Nanobody design review: an Arthrobacter WXG100 protein

The nanobody covers a helical face of its target, a WXG100 family type VII secretion target protein from Arthrobacter. An arginine and an aspartate sit near the middle of this face, among leucines and serines, with more acidic residues toward either end.

Target sequence: MTAGSDIPAMEGALRRQAADLGEIRRHALAVSLLSWESPAGRNFRSYLSERCLELSRTIDLLESAAADLRECGRLVRDAEMLRHQAGQ

Starting nanobody: EVQLVESGGGVVQPGGSLRLSCAASGFTNSDGSMYWYRQAAGIERELIARIGSDGFTDYVDSVKGRFTISRDNSENTMYLQMNSLRAEDTGLYYCAKFYRSSSGLSNEIWGQGTLVTVSS

Predicted starting complex, target first:
């Protein structure tokens, strides 16, 4: 039975990816707050803003998927406990 | 039953303001990111603003400085204050939220939308 043994590692990987993207987003936001007054600079700020919003959505999805894996792991463990209790 | 209900849409002149509300009910907590989307005729629905459970906000550049997303967790309500409205802001505005269903798995739920019309 390998059920449940890989789920914590998969959850951790998703949360680590979300944290890495969060750091990238934090740096991008810091750059977007600099003074960008030229037309090219304003275009770059707009690009960063769109990317940051997309990053935020992606991070939300990764964290949601990680939470789902955690719940799946709990359900697998509960099912294994009930099967064990029903054994002789 | 979980539910999102938008309100506050209407007809307004260019340069005017509206405040949209998104009332959330049936949720066991106020956690999770909330979003505003808009859909103009002939265009795919566009994500325009997000507020995270930590309170941080994000906007598409076309609304920055004009729109402000906020939430009142005690009222379980999100708002979109829209100032300096332009004709291109006309569209159907939806709120969306991540939530944890009764099965324990995460989902995203949408409201039915509230119409904003910016015309003279």
């Amino acid at each position: 039975m390998t059920a449940g043994s890989d789920i914590p590692a998969m959850e951790g990987a998703l949360r680590r990816q979300a944290a890495d993207l969060g750091e990238i987003r934090r740096h991008a936001l810091a750059v977007s707050l600099l003074s960008w007054e030229s037309p090219a600079g304003r275009n770059f700020r707009s690009y960063l803003s769109e990317r940051c919003l997309e990053l935020s959505r992606t991070i939300d999805l990764l964290e949601s998927a990680a939470a789902d894996l955690r719940e799946c792991g709990r359900l697998v463990r509960d099912a294994e406990m009930l099967r064990h209790q029903a054994g002789q | 039953e979980v539910q999102l209900v938008e309100s506050g849409g209407g007809v307004v002149q260019p340069g005017g303001s509206l405040r949209l509300s998104c009332a959330a009910s049936g949720f066991t907590n106020s956690d999770g990111s909330m979003y505003w989307y808009r859909q103009a005729a002939g265009i795919e629905r566009e994500l325009i603003a997000r507020i995270g459970s930590d309170g941080f906000t994000d906007y598409v550049d076309s609304v920055k400085g004009r729109f402000t997303i906020s939430r009142d967790n005690s009222e379980n309500t999100m708002y979109l204050q829209m100032n300096s409205l332009r004709a291109e802001d006309t569209g159907l505005y939806y709120c969306a939220k991540f939530y944890r269903s009764s099965s324990g798995l995460s989902n995203e739920i949408w409201g039915q939308g509230t119409l904003v019309t910016v015309s003279s």

All structures and binding outcomes here come from computation, and none from measurement. Residues are numbered sequentially along each chain, without an antibody scheme.

At the start, binder Ser33, Tyr35 and Arg50 surround target Asp60, while binder Tyr35, Tyr37, Leu47 and Glu108 meet target Arg57. The CDR3 loop reaches along the helix to target Asp68. Each round mutates the parent, meaning the best design so far, and is judged against it.

Round 1. Phenylalanine 98 to leucine, in CDR3, greatly improves predicted affinity over the parent. Both side chains pack against target Asp60 and Leu61, so the smaller leucine may simply fit that space better. Elsewhere, binder Val60 settles against target Leu53 and binder Asp61 gains a backbone hydrogen bond to target Ser49, while binder Asp58 and Lys64 lose hydrogen bonds. Leu98 is carried forward.

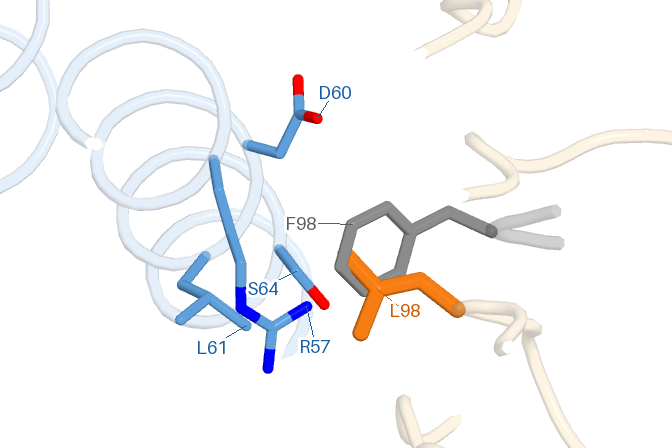
Phenylalanine 98 to leucine, with the old side chain gray, the new one orange, and target Arg57, Asp60, Leu61 and Ser64 blue. Each close-up shows one of several predicted models, with close polar atoms joined by dashes; the discussion ignores those that don't recur across predictions.

Round 2. With aspartate 58 to glutamine, in CDR2, predicted binding is preserved. The aspartate's salt bridge to target Arg25 gives way to packing against target Leu53 and a hydrogen bond to target Ser56. The exchange appears roughly even, and the parent stays.

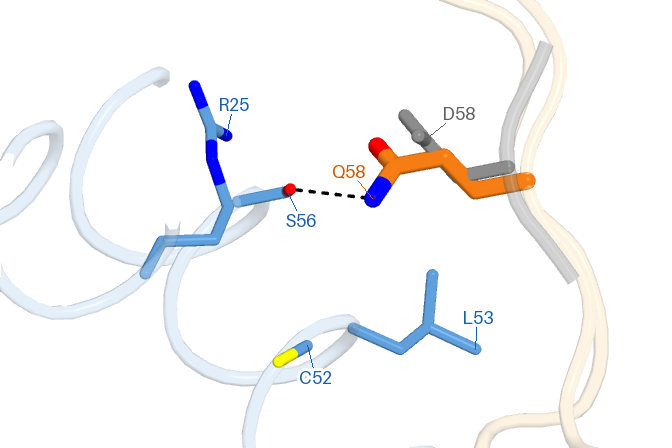
Aspartate 58 to glutamine, beside target Arg25, Cys52, Leu53 and Ser56.

Round 3. The tyrosine 35 to alanine variant, altered in CDR1, is predicted to underperform the parent by a wide margin. Tyrosine lies against target Arg57 and hydrogen bonds to target Asp60, whereas alanine makes no lasting contact. A methyl group is probably too short to bridge these central residues. Tyr35 stays.

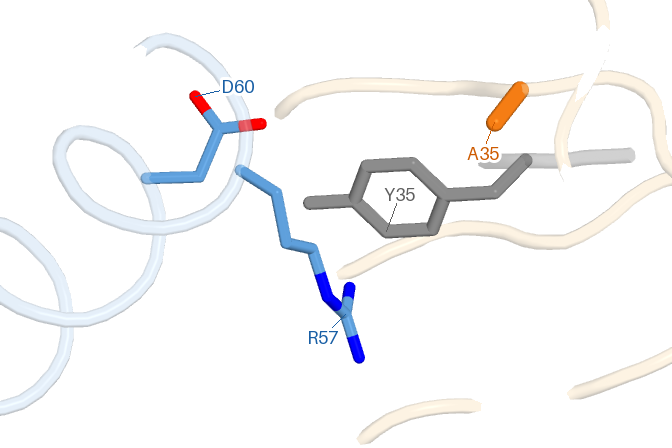
Tyrosine 35 to alanine, with target Arg57 and Asp60.

Round 4. The bottom line on tyrosine 35 to arginine in CDR1, with arginine 50 to proline and tyrosine 59 to phenylalanine in CDR2, is far poorer predicted binding. The variant cannot be placed reliably on the target, so its contacts are unknown. In the parent, Tyr35 hydrogen bonds to target Asp60 and Arg50 forms a salt bridge with it, while Tyr59 only grazes the helix. Losing those partners may matter, and proline may distort the binder's strand, but the causes cannot be separated. The parent is kept.

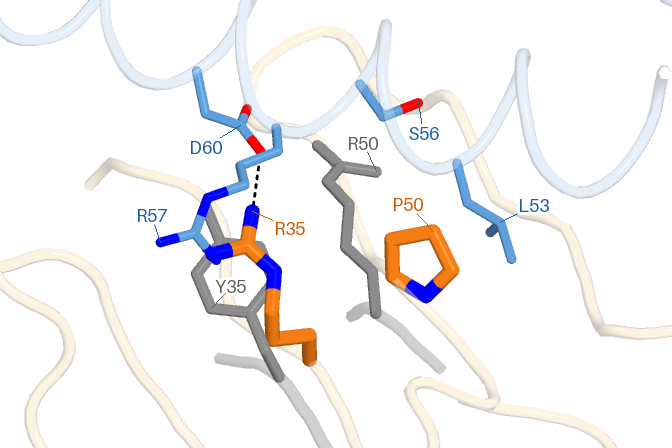
Arginine 50 to proline and tyrosine 35 to arginine, with target Leu53, Ser56, Arg57 and Asp60.

Round 5. Following leucine 105 to phenylalanine, in CDR3, the modelled complex shows improved binding. Leucine rests only on target Asp68, whereas the ring also covers target Glu71, Cys72 and Leu75. The gain plausibly comes from burying more of this end of the helix. Binder Asp58 and Lys64 also recover their hydrogen bonds to target Ser56 and Ser49, respectively. Phe105 joins the parent.

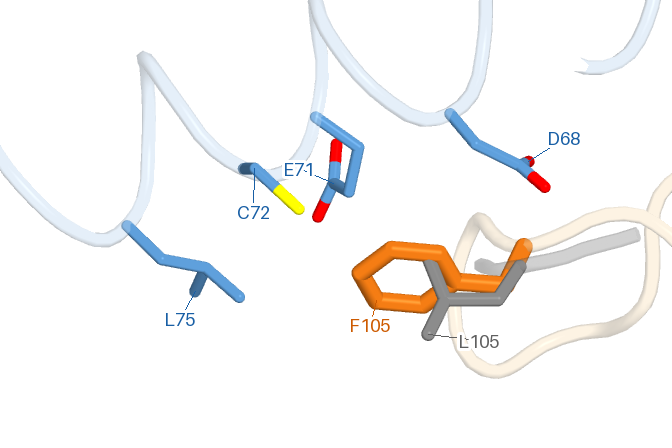
Leucine 105 to phenylalanine, with target Asp68, Glu71, Cys72 and Leu75.

Round 6. The combined effect of tyrosine 59 to phenylalanine, arginine 100 to glutamate and serine 106 to glycine on predicted binding is detrimental. In CDR3, Glu100 replaces a salt bridge to target Asp68 with a residue of like charge, and Gly106 gives up hydrogen bonds to target Ser64 and Asp68. Binder Phe105 also leaves target Glu71, Cys72 and Leu75, suggesting a loosened loop. A new backbone hydrogen bond between binder Phe59 and target Ser49 apparently cannot compensate. None is kept.

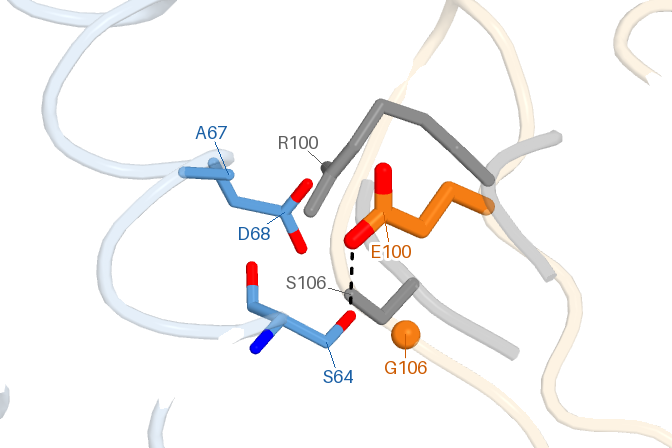
Arginine 100 to glutamate and serine 106 to glycine near target Ser64, Ala67 and Asp68, with the parent laid onto the new pose.

Round 7. With serine 33 to arginine and tyrosine 35 to phenylalanine in CDR1, plus phenylalanine 105 to serine, computed affinity declines sharply. No trustworthy arrangement of the complex emerges. The mutations remove the CDR1 hydroxyls that bond to target Asp60 and the ring that reaches target Leu75, and any of these losses could contribute. The parent stands.

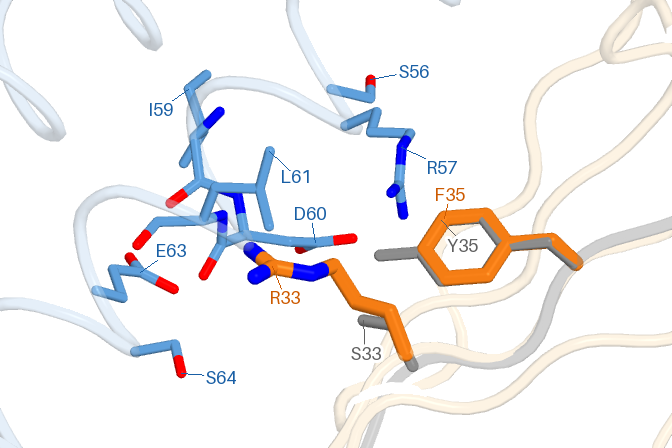
Serine 33 to arginine and tyrosine 35 to phenylalanine, laid onto the parent's pose near target Ser56, Arg57, Asp60, Glu63 and Ser64.

Round 8. Under tyrosine 35 to tryptophan, glycine 104 to arginine and phenylalanine 105 to valine, predicted binding is severely impaired. Tryptophan still hydrogen bonds to target Asp60 and now packs against it, but no longer lies on target Arg57. In CDR3, neither Arg104 nor Val105 holds a contact, leaving the target patch from Asp68 to Leu75 without its ring. Lost packing at either site could be responsible, and the variant is dropped.

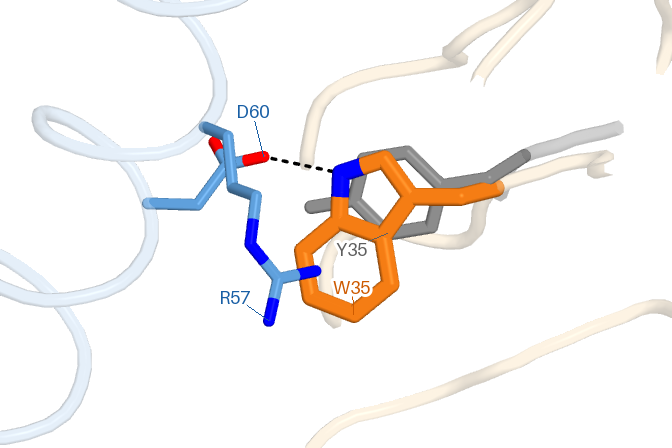
Tyrosine 35 to tryptophan, with target Arg57 and Asp60.

Round 9. The serine 33 to valine variant falls far short of the parent in predicted binding. Valine cannot make the serine's hydrogen bond to target Asp60. However, the modelled complex is too uncertain to show new contacts, so it does not establish that this bond explains the drop. The parent is unchanged.

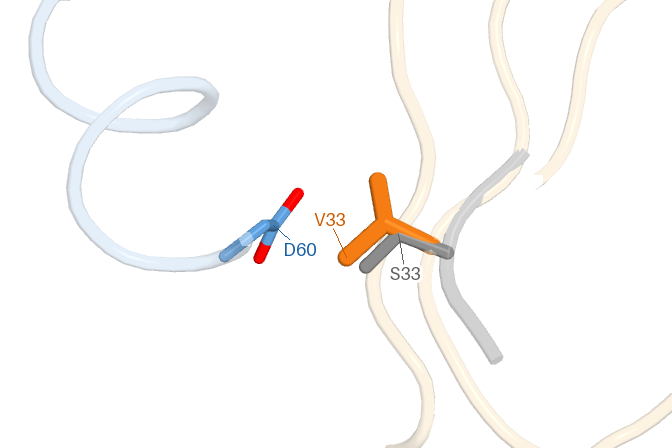
Serine 33 to valine, laid onto the parent's pose beside target Asp60.

Round 10. The net result of serine 101 to threonine is that predicted binding is unaffected. Neither residue at this CDR3 position keeps in touch with the target, so the added methyl group probably has nothing to engage. Ser101 stays.

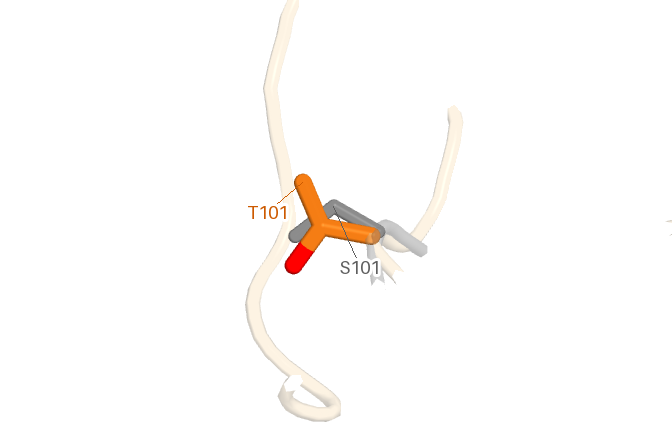
Serine 101 to threonine, with no target residue close enough to draw.

Round 11. Following phenylalanine 56 to tryptophan, aspartate 58 to serine and arginine 100 to tyrosine, the complex shows much weaker predicted binding. In CDR2, Trp56 loses a faint contact with target Leu29, and Ser58 merely brushes target Leu53 and Ser56, where aspartate packs and hydrogen bonds. Binder Tyr100 still rests on target Ala67 but forfeits the salt bridge to target Asp68. The cost may be spread over both loops, and none is retained.

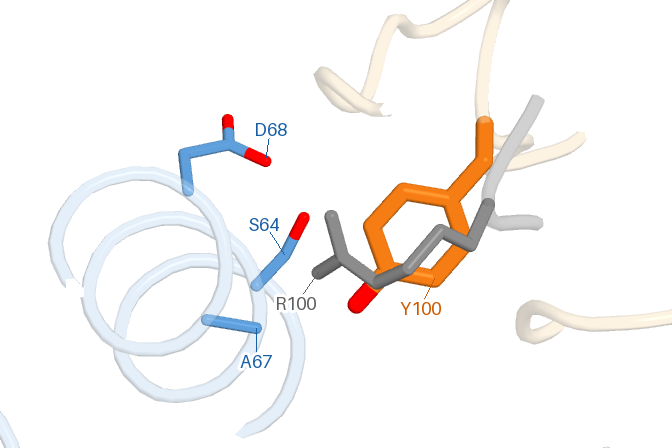
Arginine 100 to tyrosine, with target Ser64, Ala67 and Asp68.

Round 12. The effect of arginine 50 to histidine on predicted binding is neutral. Histidine stays against target Ser56 and trades the salt bridge with target Asp60 for a hydrogen bond. A positive charge near target Arg25 disappears, and binder Phe56 packs against target Arg25 and Leu29, but binder Tyr37 and Leu47 lose contacts with target Arg57. These shifts seem to cancel, and Arg50 stays.

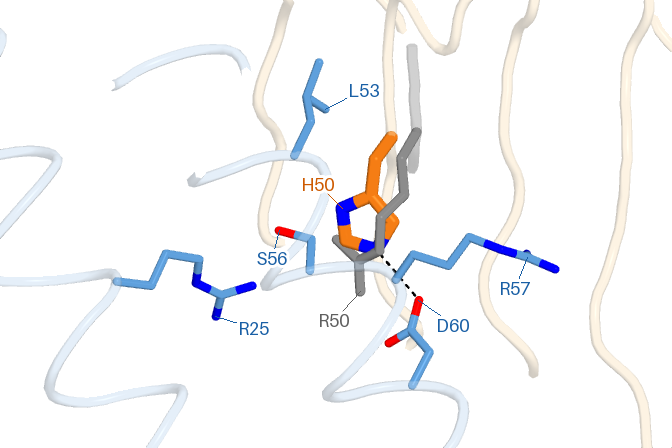
Arginine 50 to histidine, with target Arg25, Leu53, Ser56, Arg57 and Asp60.

Round 13. For aspartate 58 to threonine, computed affinity is on par with the parent. Threonine keeps the hydrogen bond to target Ser56 and extends its packing from target Leu53 to Cys52 and Ser56. Binder Phe56 gains packing too, but losses elsewhere, including the bond from binder Tyr37 to target Arg57, may offset this. The mutation is not adopted.

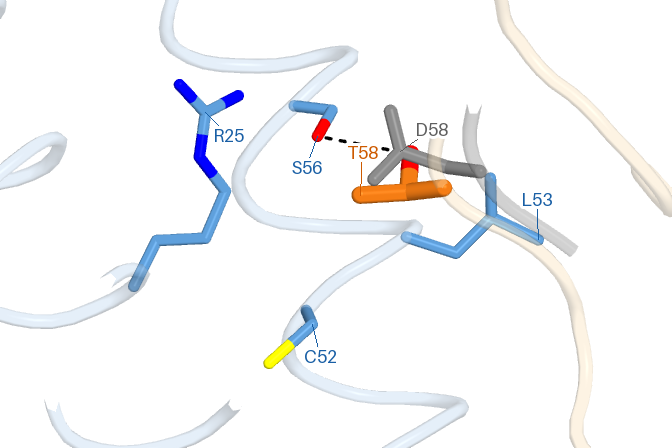
Aspartate 58 to threonine, with target Arg25, Cys52, Leu53 and Ser56.

Round 14. With serine 33 to valine, phenylalanine 56 to serine and aspartate 58 to glutamine, predicted binding is improved. Binder Val33 packs against target Asp60 in place of a hydrogen bond, and binder Ser56 holds no contact. Binder Gln58 keeps the aspartate's contacts with target Leu53 and Ser56 and adds a hydrogen bond to the backbone of target Cys52. Alone, Val33 is strongly unfavorable in round 9 and Gln58 is neutral on an earlier parent, so the gain seems to depend on context in a way the contacts do not fully explain. All three are carried forward.

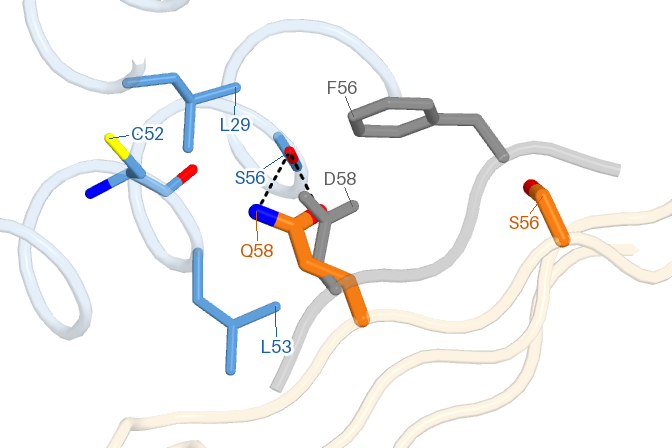
Aspartate 58 to glutamine and phenylalanine 56 to serine, with target Leu29, Cys52, Leu53 and Ser56.

Round 15. The variant with arginine 50 to tyrosine, leucine 98 to phenylalanine and arginine 100 to glutamine greatly underperforms the parent in predicted binding. Its position on the target is unresolved. It removes the charges that pair with target Asp60 and Asp68 and reverses the mutation of round 1, all plausible costs. The parent is retained.

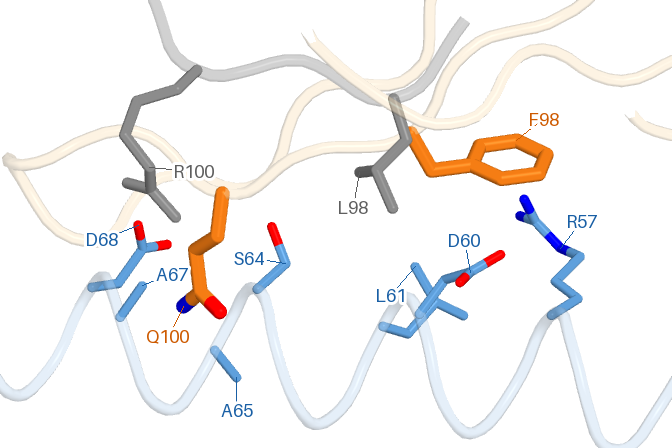
Arginine 100 to glutamine and leucine 98 to phenylalanine, laid onto the parent's pose near target Asp60, Leu61, Ser64, Ala67 and Asp68.

Round 16. Glutamate 108 to aspartate, in CDR3, leaves predicted binding unaffected. Both acids form a salt bridge with target Arg57, whose flexible side chain probably accommodates the shorter partner. Glu108 stays.

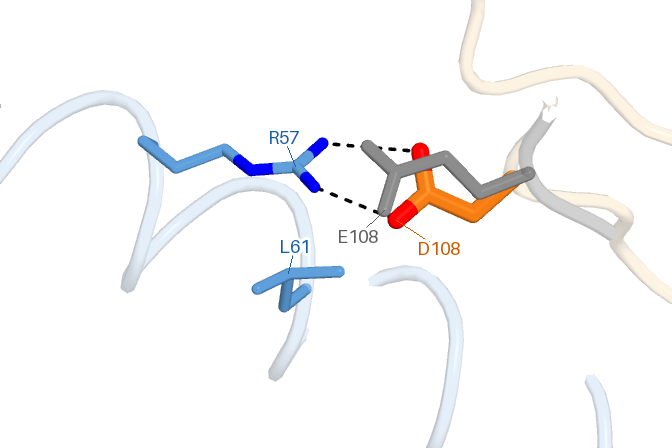
Glutamate 108 to aspartate, with target Arg57 and Leu61.

The best design overall comes from round 14. It differs from the start by Val33, Ser56, Gln58, Leu98 and Phe105, has a confidently modelled interface, and is predicted to bind far better.

Final nanobody: EVQLVESGGGVVQPGGSLRLSCAASGFTNSDGVMYWYRQAAGIERELIARIGSDGSTQYVDSVKGRFTISRDNSENTMYLQMNSLRAEDTGLYYCAKLYRSSSGFSNEIWGQGTLVTVSS

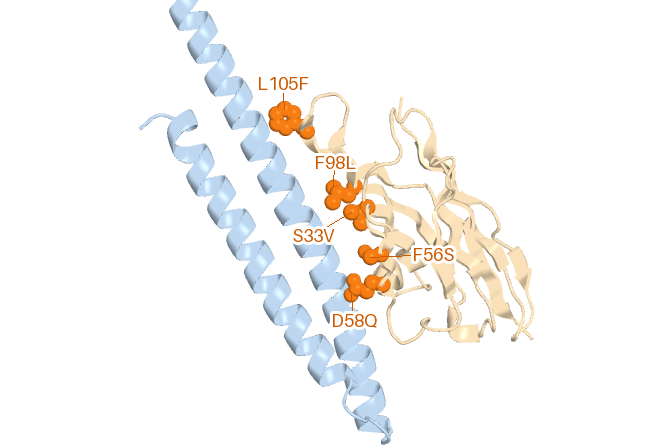
The whole final complex, with the target pale blue, the binder pale orange and the side chains that differ from the start as orange spheres.

The predictions favor a binder that closely surrounds target Arg57 and Asp60. On the binder, that means tyrosine at 35 to span both, and leucine over phenylalanine at 98. Binder position 50 accepts arginine or histidine as a polar partner for target Asp60, and 108 accepts either acid opposite target Arg57. Framework Tyr37, Leu47, Val60 and Asp61 extend the binder's contact along the helix, though no round mutates them.

Toward target Asp68 and Leu75, the predictions favor a phenylalanine ring at binder position 105, apparently supported by the positive charge of binder Arg100 and the hydroxyl of binder Ser106, neither of which is tested alone. Near target Leu53 and Ser56, binder position 58 suits a side chain that both packs and hydrogen bonds, as aspartate, threonine and glutamine can. Valine at binder position 33 is favored only in company with binder Ser56 and Gln58. The changes to avoid are introducing that valine alone, truncating binder Tyr35, and making combinations that strip away the ring at 105 or the salt bridges to target Asp60 and Asp68.